A nanobody against ribosomal protein bS20

A methionine lay at the heart of this site, offering a flexible, greasy side chain on a helical surface otherwise rich in charge. It belonged to our target, small ribosomal subunit protein bS20 from Chloroflexota, and our binder was a nanobody of 120 residues. Plausible as they may look, all the structures and binding effects here were computed, and none was measured.

The target sequence: MANTPSAKKRIRGTERKTARNKMRRSKLRTAVRGAREALAQTAPDAAHKAVMEAISHLDKAAGKRVIHRKNAARRKGRLMKQLSALENKK

The starting nanobody: QVQLQESGGGLVQPGGSLRLSCAASGSGLYIKEAGWYRQTPGNQRELVATIDYFGSTKYADSLKGRFTISRENAENTVYLQMNSLKPEDTAIYYCKYTLIRRSGDDYDYWGQGTQVTVSS

Computed backbone of the complex, before any changes:
């Protein structure tokens, strides 16, 4: 039964979806780490770019349901709060 | 709080060119995406072009090749270069900015619209 043509097609579809989600999670982790590092180095221009990139990956991950929408919103809010504070230092 | 200033519309002959601009003013702006939409009477607003923070663009398929969107990062200004204009391009053109608020939420802001008329 598991080896019918329909079952084999379904297995291949699941493997492709799993691989794409793993890649999205990996890219998200890398982008969030980069944003946190840039914020810690107090380099406003680099932090601005890195935070915007992390937000883009958070939005993509939430849109593809890799993470929950509220999780993405909380993490974006934390990053934006830190970025705003850094850029408002005079 | 956020103000959009559109300019560059007007009357032009077929085959002519126009450049629309839309400047966003305000403090602490975190612009995720900006773009242009257009609307004719009795119809819904339709996408013309968008450009995101990283420079990635998207165009309506029917307009590809004639219109170019660009942005000036330091000035929070987006431009739409419209070439080879046709009477069918006559519409009110609206700029739209999507900003990221401090809360992490997205907010859309629309301009008041600028008329583009392509006629002999």
């Amino acid at each position: 039964m598991a080896n019918t043509p329909s079952a084999k097609k379904r297995i291949r579809g699941t493997e492709r979806k799993t691989a794409r989600n793993k890649m999205r999670r990996s890219k998200l982790r890398t982008a969030v780490r980069g944003a946190r590092e840039a914020l810690a180095q107090t380099a406003p221009d680099a932090a601005h770019k890195a935070v915007m990139e992390a937000i883009s990956h958070l939005d993509k991950a939430a849109g593809k349901r890799v993470i929950h929408r509220k999780n993405a919103a909380r993490r974006k809010g934390r990053l934006m709060k830190q970025l705003s504070a850094l850029e408002n230092k005079k | 709080q956020v103000q959009l200033q559109e300019s560059g519309g007007g009357l032009v002959q077929p085959g002519g060119s126009l450049r629309l601009s839309c400047a966003a003013s305000g403090s602490g702006l975190y612009i995720k995406e900006a773009g242009w939409y257009r609307q004719t009477p009795g119809n819904q607003r339709e996408l013309v072009a968008t450009i995101d923070y990283f420079g990635s663009t998207k165009y309506a398929d029917s307009l590809k090749g004639r219109f170019t969107i660009s942005r000036e990062n330091a000035e929070n200004t987006v431009y739409l270069q419209m070439n080879s204009l046709k009477p069918e391009d006559t519409a009110i053109y609206y700029c739209k900015y999507t900003l990221i608020r401090r809360s992490g939420d997205d907010y859309d802001y629309w301009g008041q619209g600028t008329q583009v008329t392509v006629s002999s």

Numbering runs sequentially along each chain, without an antibody scheme. That methionine was target M80, initially touched by binder Y30 in CDR1 and I100 in CDR3. Binder Y53 and F54, in CDR2, lay against target M52, and binder K32 formed a salt bridge with target D59. Every substitution was made in the binder, on the best design so far, which I will call the incumbent.

The binder bearing F54R was predicted to underperform the incumbent. The phenylalanine had rested against target M52 and E53. Arginine made a salt bridge with E53 but left M52, and binder Y53 slipped off target H48. An exposed ion pair was apparently poor compensation for nonpolar contact.

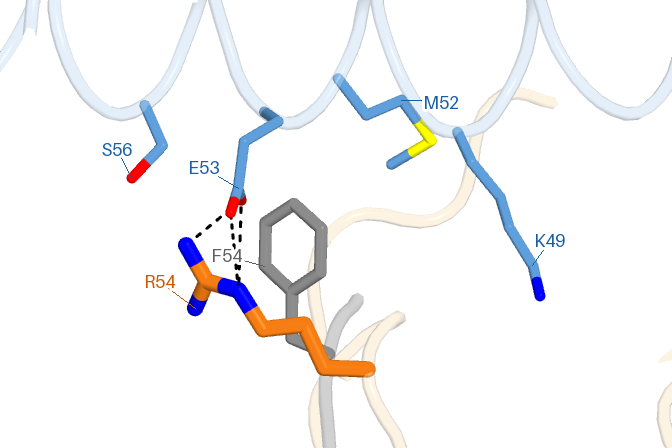
F54R beside target K49, M52, E53 and S56, with the old side chain gray, the new one orange and the target's residues blue. In every panel, a dashed line is a polar contact in that particular model; the discussion ignores those that don't recur across predictions.

Variant R102L behaved in the model as an improved binder. In CDR3, arginine had leaned on target S84 alone. Leucine kept that contact and added M80, while binder Y30 also reached S84. Leucine probably suited the methionine because the two could shelter each other from water. This mutant became the incumbent.

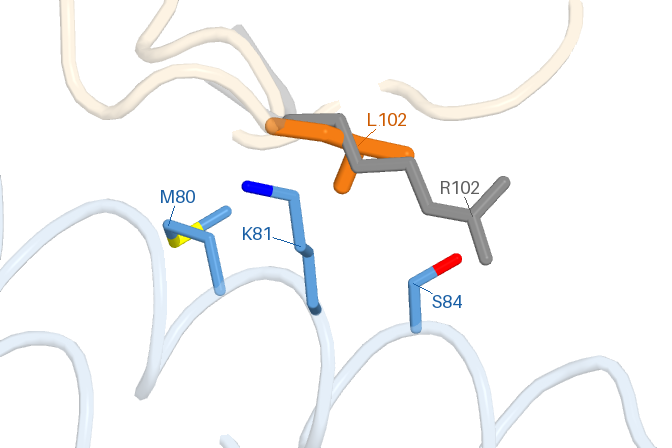
R102L with target M80, K81 and S84.

Should the binder carry Y53L, the prediction went, its affinity would fall steeply. Tyrosine had spanned target H48, K49 and M52, whereas leucine reached only M52, and binder Y30 lost S84. Hydrophobicity alone seemed insufficient without the ring's breadth.

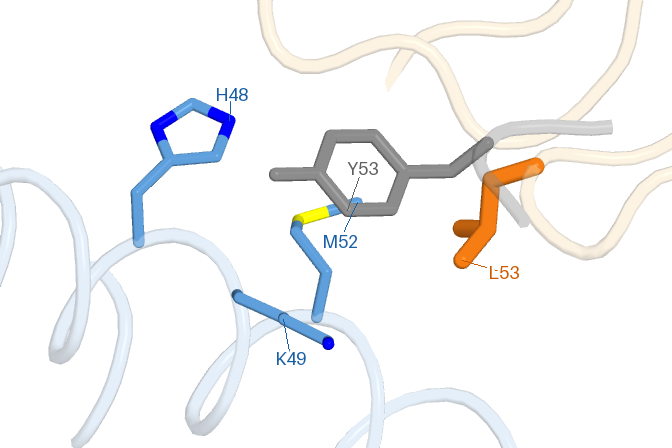
Y53L with target H48, K49 and M52.

The G28R mutant was expected to bind about as the incumbent did. This CDR1 glycine had no lasting contact, and arginine added a hydrogen bond to target N88. Such a peripheral bond may be worth little when water can replace it. The glycine stayed.

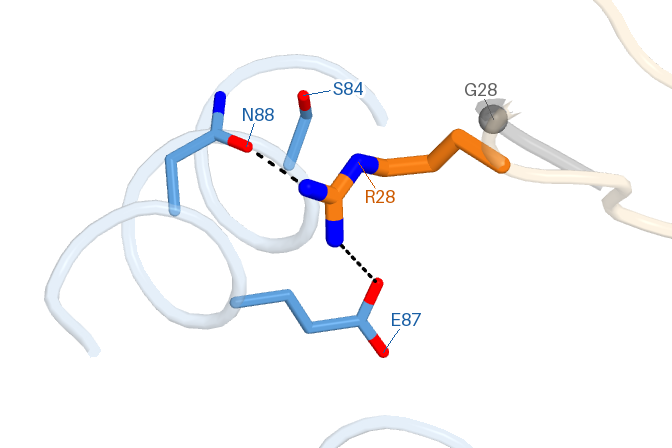
G28R with target S84, E87 and N88.

Given Y30F, the model expected diminished binding. Tyrosine had touched target H48, M80, L83, S84 and E87, and hydrogen-bonded to E87. Phenylalanine lay against I55, K76 and M80 instead, with the nanobody in a different pose. The missing hydroxyl had perhaps helped hold the original orientation.

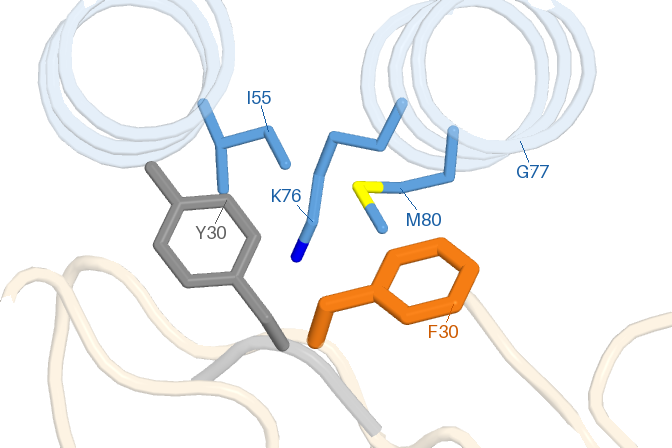
Y30F with target I55, K76, G77 and M80, the old binder laid onto the new pose.

Introducing F54E and I100M together sharply lowered predicted affinity. F54 had covered target M52 and E53, and I100 had nestled among M52, I55 and M80, but the mutant could not be placed reliably. Glutamate might have repelled E53, or methionine fitted the hydrophobic patch poorly; the pair did not tell us which.

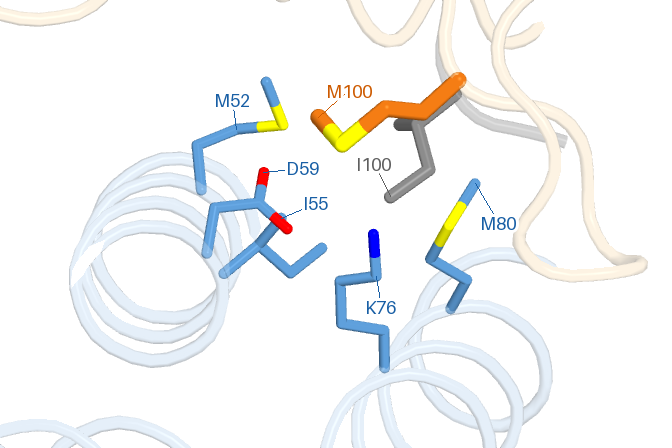
I100M with target M52, I55, D59, K76 and M80.

The binder bearing I31Y and Y53E fell far short of the incumbent in the prediction. In CDR1, I31 had only grazed target M52, while Y53 had covered H48, K49 and M52. Again no dependable pose emerged. Losing that ring was a plausible cause, although the added bulk at 31 could have contributed.

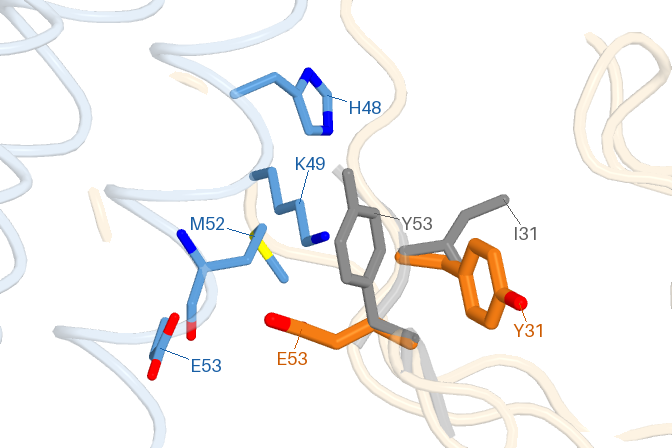
Y53E and I31Y with target H48, K49, M52 and E53, the variant laid onto the earlier design's pose.

The variant with S103N and Y107E, both in CDR3, was modelled as an improved binder. Asparagine brushed target A73 and G77 just as serine had, and neither residue at 107 made steady contact. Elsewhere, binder F54 gained target S56 and Y30 lost S84. These contacts did not explain the gain, and both substitutions were carried forward.

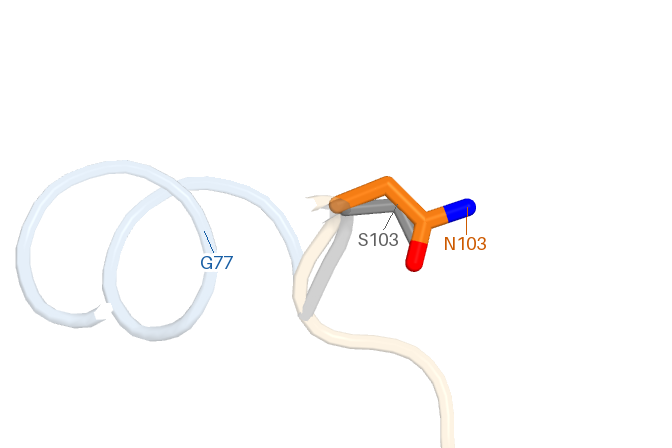
S103N with target G77.

With Y30R and I31A, affinity was forecast to fall a long way. Arginine formed a salt bridge with target E87 and touched M80 and S84, but gave up the tyrosine's contacts with H48 and L83. Alanine, like isoleucine, only skimmed M52. Binder F54 also lost S56, and L102 lost S84. Charge may have been a poor replacement for a ring, though the alanine's share was unknown.

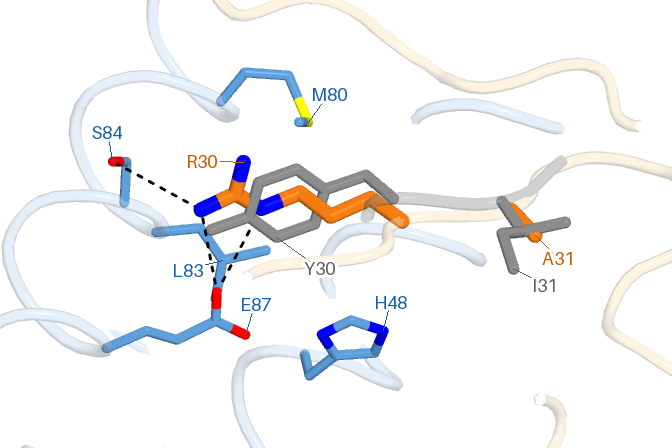
Y30R and I31A with target H48, M80, L83, S84 and E87.

The Y53I mutant was predicted to bind far less avidly than the incumbent. Like leucine, isoleucine held target M52 while abandoning H48 and K49, and neighboring binder F54 came off M52 too. Aliphatic side chains seemed too short to do the tyrosine's job.

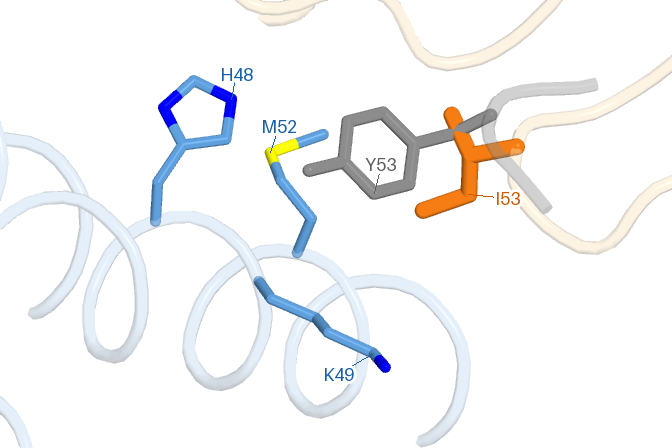
Y53I with target H48, K49 and M52.

Given F54Y and L102T, the model expected weaker binding. The new tyrosine kept target E53 and S56 and hydrogen-bonded to the E53 backbone, but left M52. Threonine, smaller and more polar than leucine, merely brushed G77, M80, K81 and S84. Binder Y53 lost K49, and the backbone of binder G104 lost its hydrogen bond to target K76. Either substitution could have been responsible.

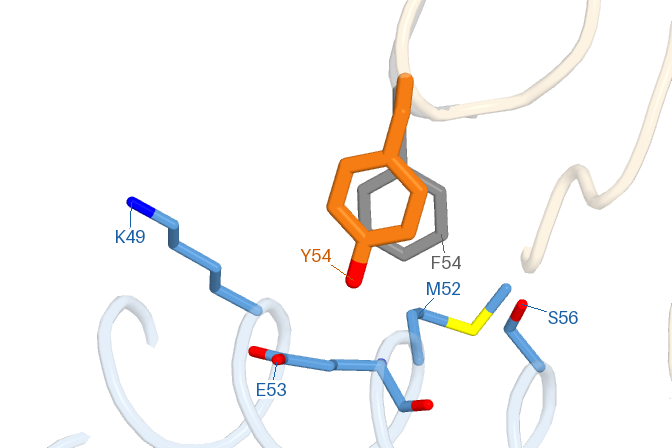
F54Y with target K49, M52, E53 and S56.

Introducing F54A lowered computed affinity greatly. Phenylalanine had covered target M52, E53 and S56, whereas alanine held on to nothing, and binder Y53 lost H48 and K49. I would infer that F54 both supplied contact and braced its neighbor.

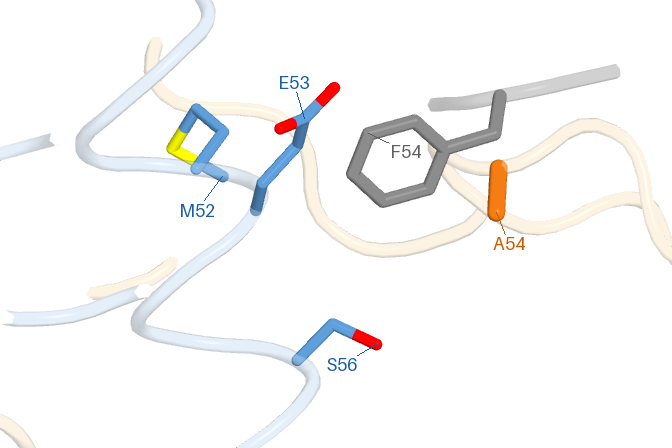
F54A with target M52, E53 and S56.

The binder bearing Y30W and D105L was predicted to outperform the incumbent. Tryptophan, whose ring NH can donate a hydrogen bond, kept the bond to target E87 and lay on M80 and S84, though no longer on H48 or L83. In CDR3, leucine grazed A73 where aspartate had made no steady contact. Binder L102 traded S84 for K81, and I100 lost I55 and K76. The larger ring or the removal of a charge might have helped, but neither was isolated. This pair joined the incumbent.

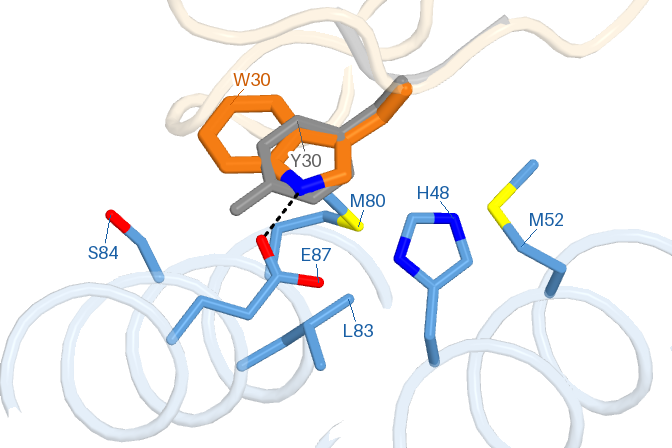
Y30W with target H48, M52, M80, L83, S84 and E87.

The variant with Y53L and L102P behaved in the model as a compromised binder. Position 53 again retreated to target M52, and proline touched S84 in place of M80 and K81. Binder W30 gained M52, L83 and E87, but G104 lost its bond to K76. Y53L had already been costly alone, so the proline's effect remained uncertain.

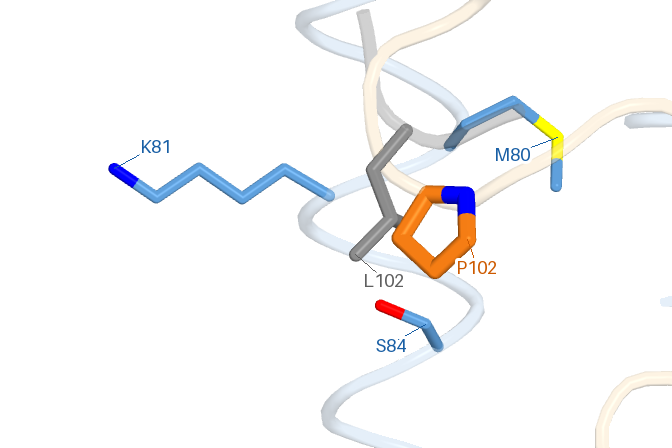
L102P with target M80, K81 and S84.

Should the binder carry Y53Q and L102F, its affinity was expected to fall. Glutamine touched target M52 and hydrogen-bonded to its backbone, but let go of H48 and K49. Phenylalanine only skimmed G77, M80, K81 and S84, suggesting that bulk did not guarantee fit. Binder W30 again gained M52, L83 and E87, while K32 lost I55 and G104 lost its K76 bond. The blame could not be divided.

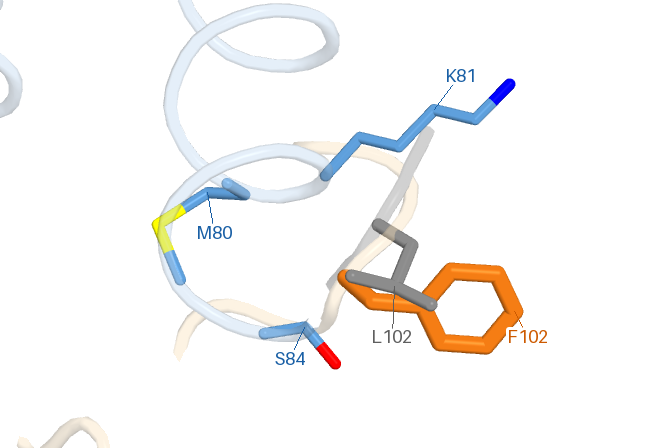
L102F with target M80, K81 and S84.

The mutant with W30Y and L102Q was predicted to bind less avidly than the incumbent. Tyrosine recovered target H48 and L83 and kept the E87 bond, while glutamine exchanged M80 and K81 for S84. Binder I100 regained I55, K32 lost it, and the G104 bond to K76 disappeared. Uncovering M80 at 102 may have mattered, but so may losing the tryptophan.

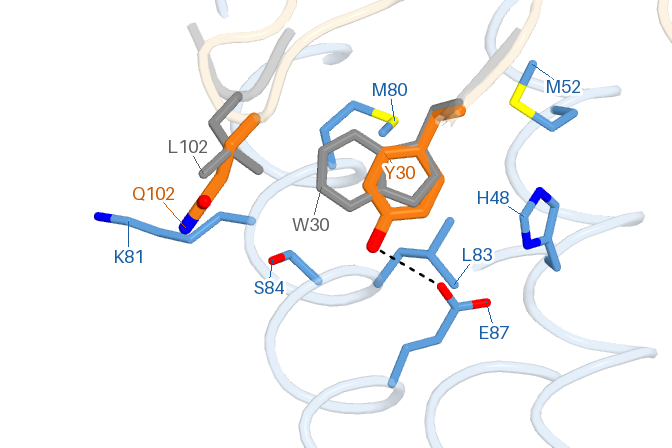
W30Y and L102Q with target H48, M52, M80, K81, L83, S84 and E87.

Given N103R, the model expected greatly diminished binding. Asparagine had sat lightly by target A73 and G77. In a different pose, arginine lay against P44, D45 and H48, formed salt bridges with D45 and E87, and bonded to H48 through its backbone. A long cation probably fitted badly at the original spot, near the target's lysines.

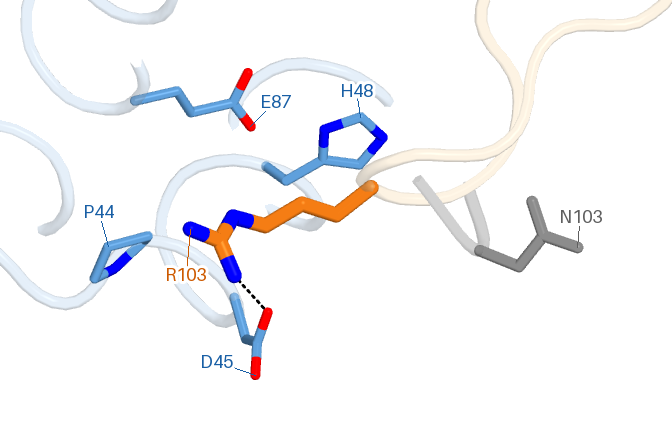
N103R with target P44, D45, H48 and E87, the old binder laid onto the new pose.

Introducing G104Y lowered predicted affinity severely. The glycine backbone had hydrogen-bonded to target K76. With tyrosine the pose changed, the ring meeting H48 and E87 and forming hydrogen bonds to E87 and the P44 backbone. The original arrangement may have required glycine's small size or backbone freedom.

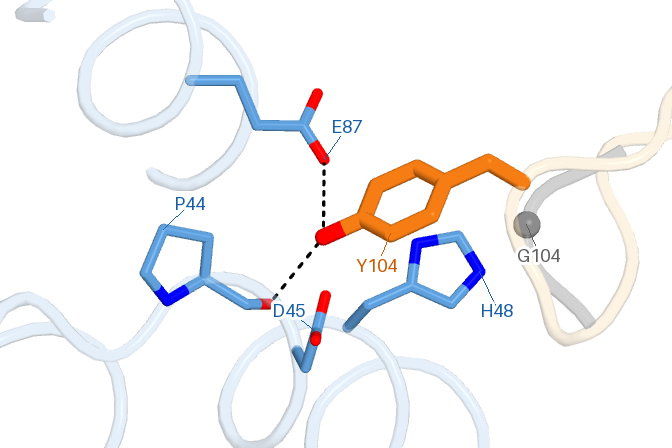
G104Y with target P44, D45, H48 and E87, the old binder laid onto the new pose.

The best design therefore carried Y30W, R102L, S103N, D105L and Y107E. It was predicted to bind far better than the starting nanobody, with a confidently modelled interface.

Its sequence: QVQLQESGGGLVQPGGSLRLSCAASGSGLWIKEAGWYRQTPGNQRELVATIDYFGSTKYADSLKGRFTISRENAENTVYLQMNSLKPEDTAIYYCKYTLIRLNGLDEDYWGQGTQVTVSS

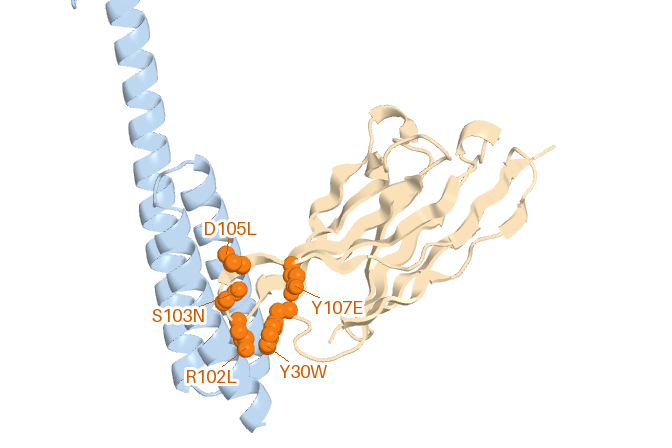
The final complex, with the target pale blue, the binder pale orange and the side chains that differ from the start as orange spheres.

So what did this target want? The predictions favored nonpolar cover for its methionines, M52 and M80. Around M80, that meant leucine at binder 102 and, at 30, an aromatic ring able to donate a hydrogen bond to target E87, with tryptophan in the best design. Around M52, it meant tyrosine at 53, reaching target H48 and K49, with phenylalanine beside it at 54. Binder I100 bridged the methionines and K32 paired with target D59, although neither was tested alone.

The predictions also favored a small polar residue at 103 and glycine at 104, whose backbone bonded to target K76. They argued against shrinking the CDR2 rings, putting bulk at 103 or 104, and trading aromatic contact for salt bridges. A new polar bond was no guarantee of better predicted binding, especially when it cost the existing fit.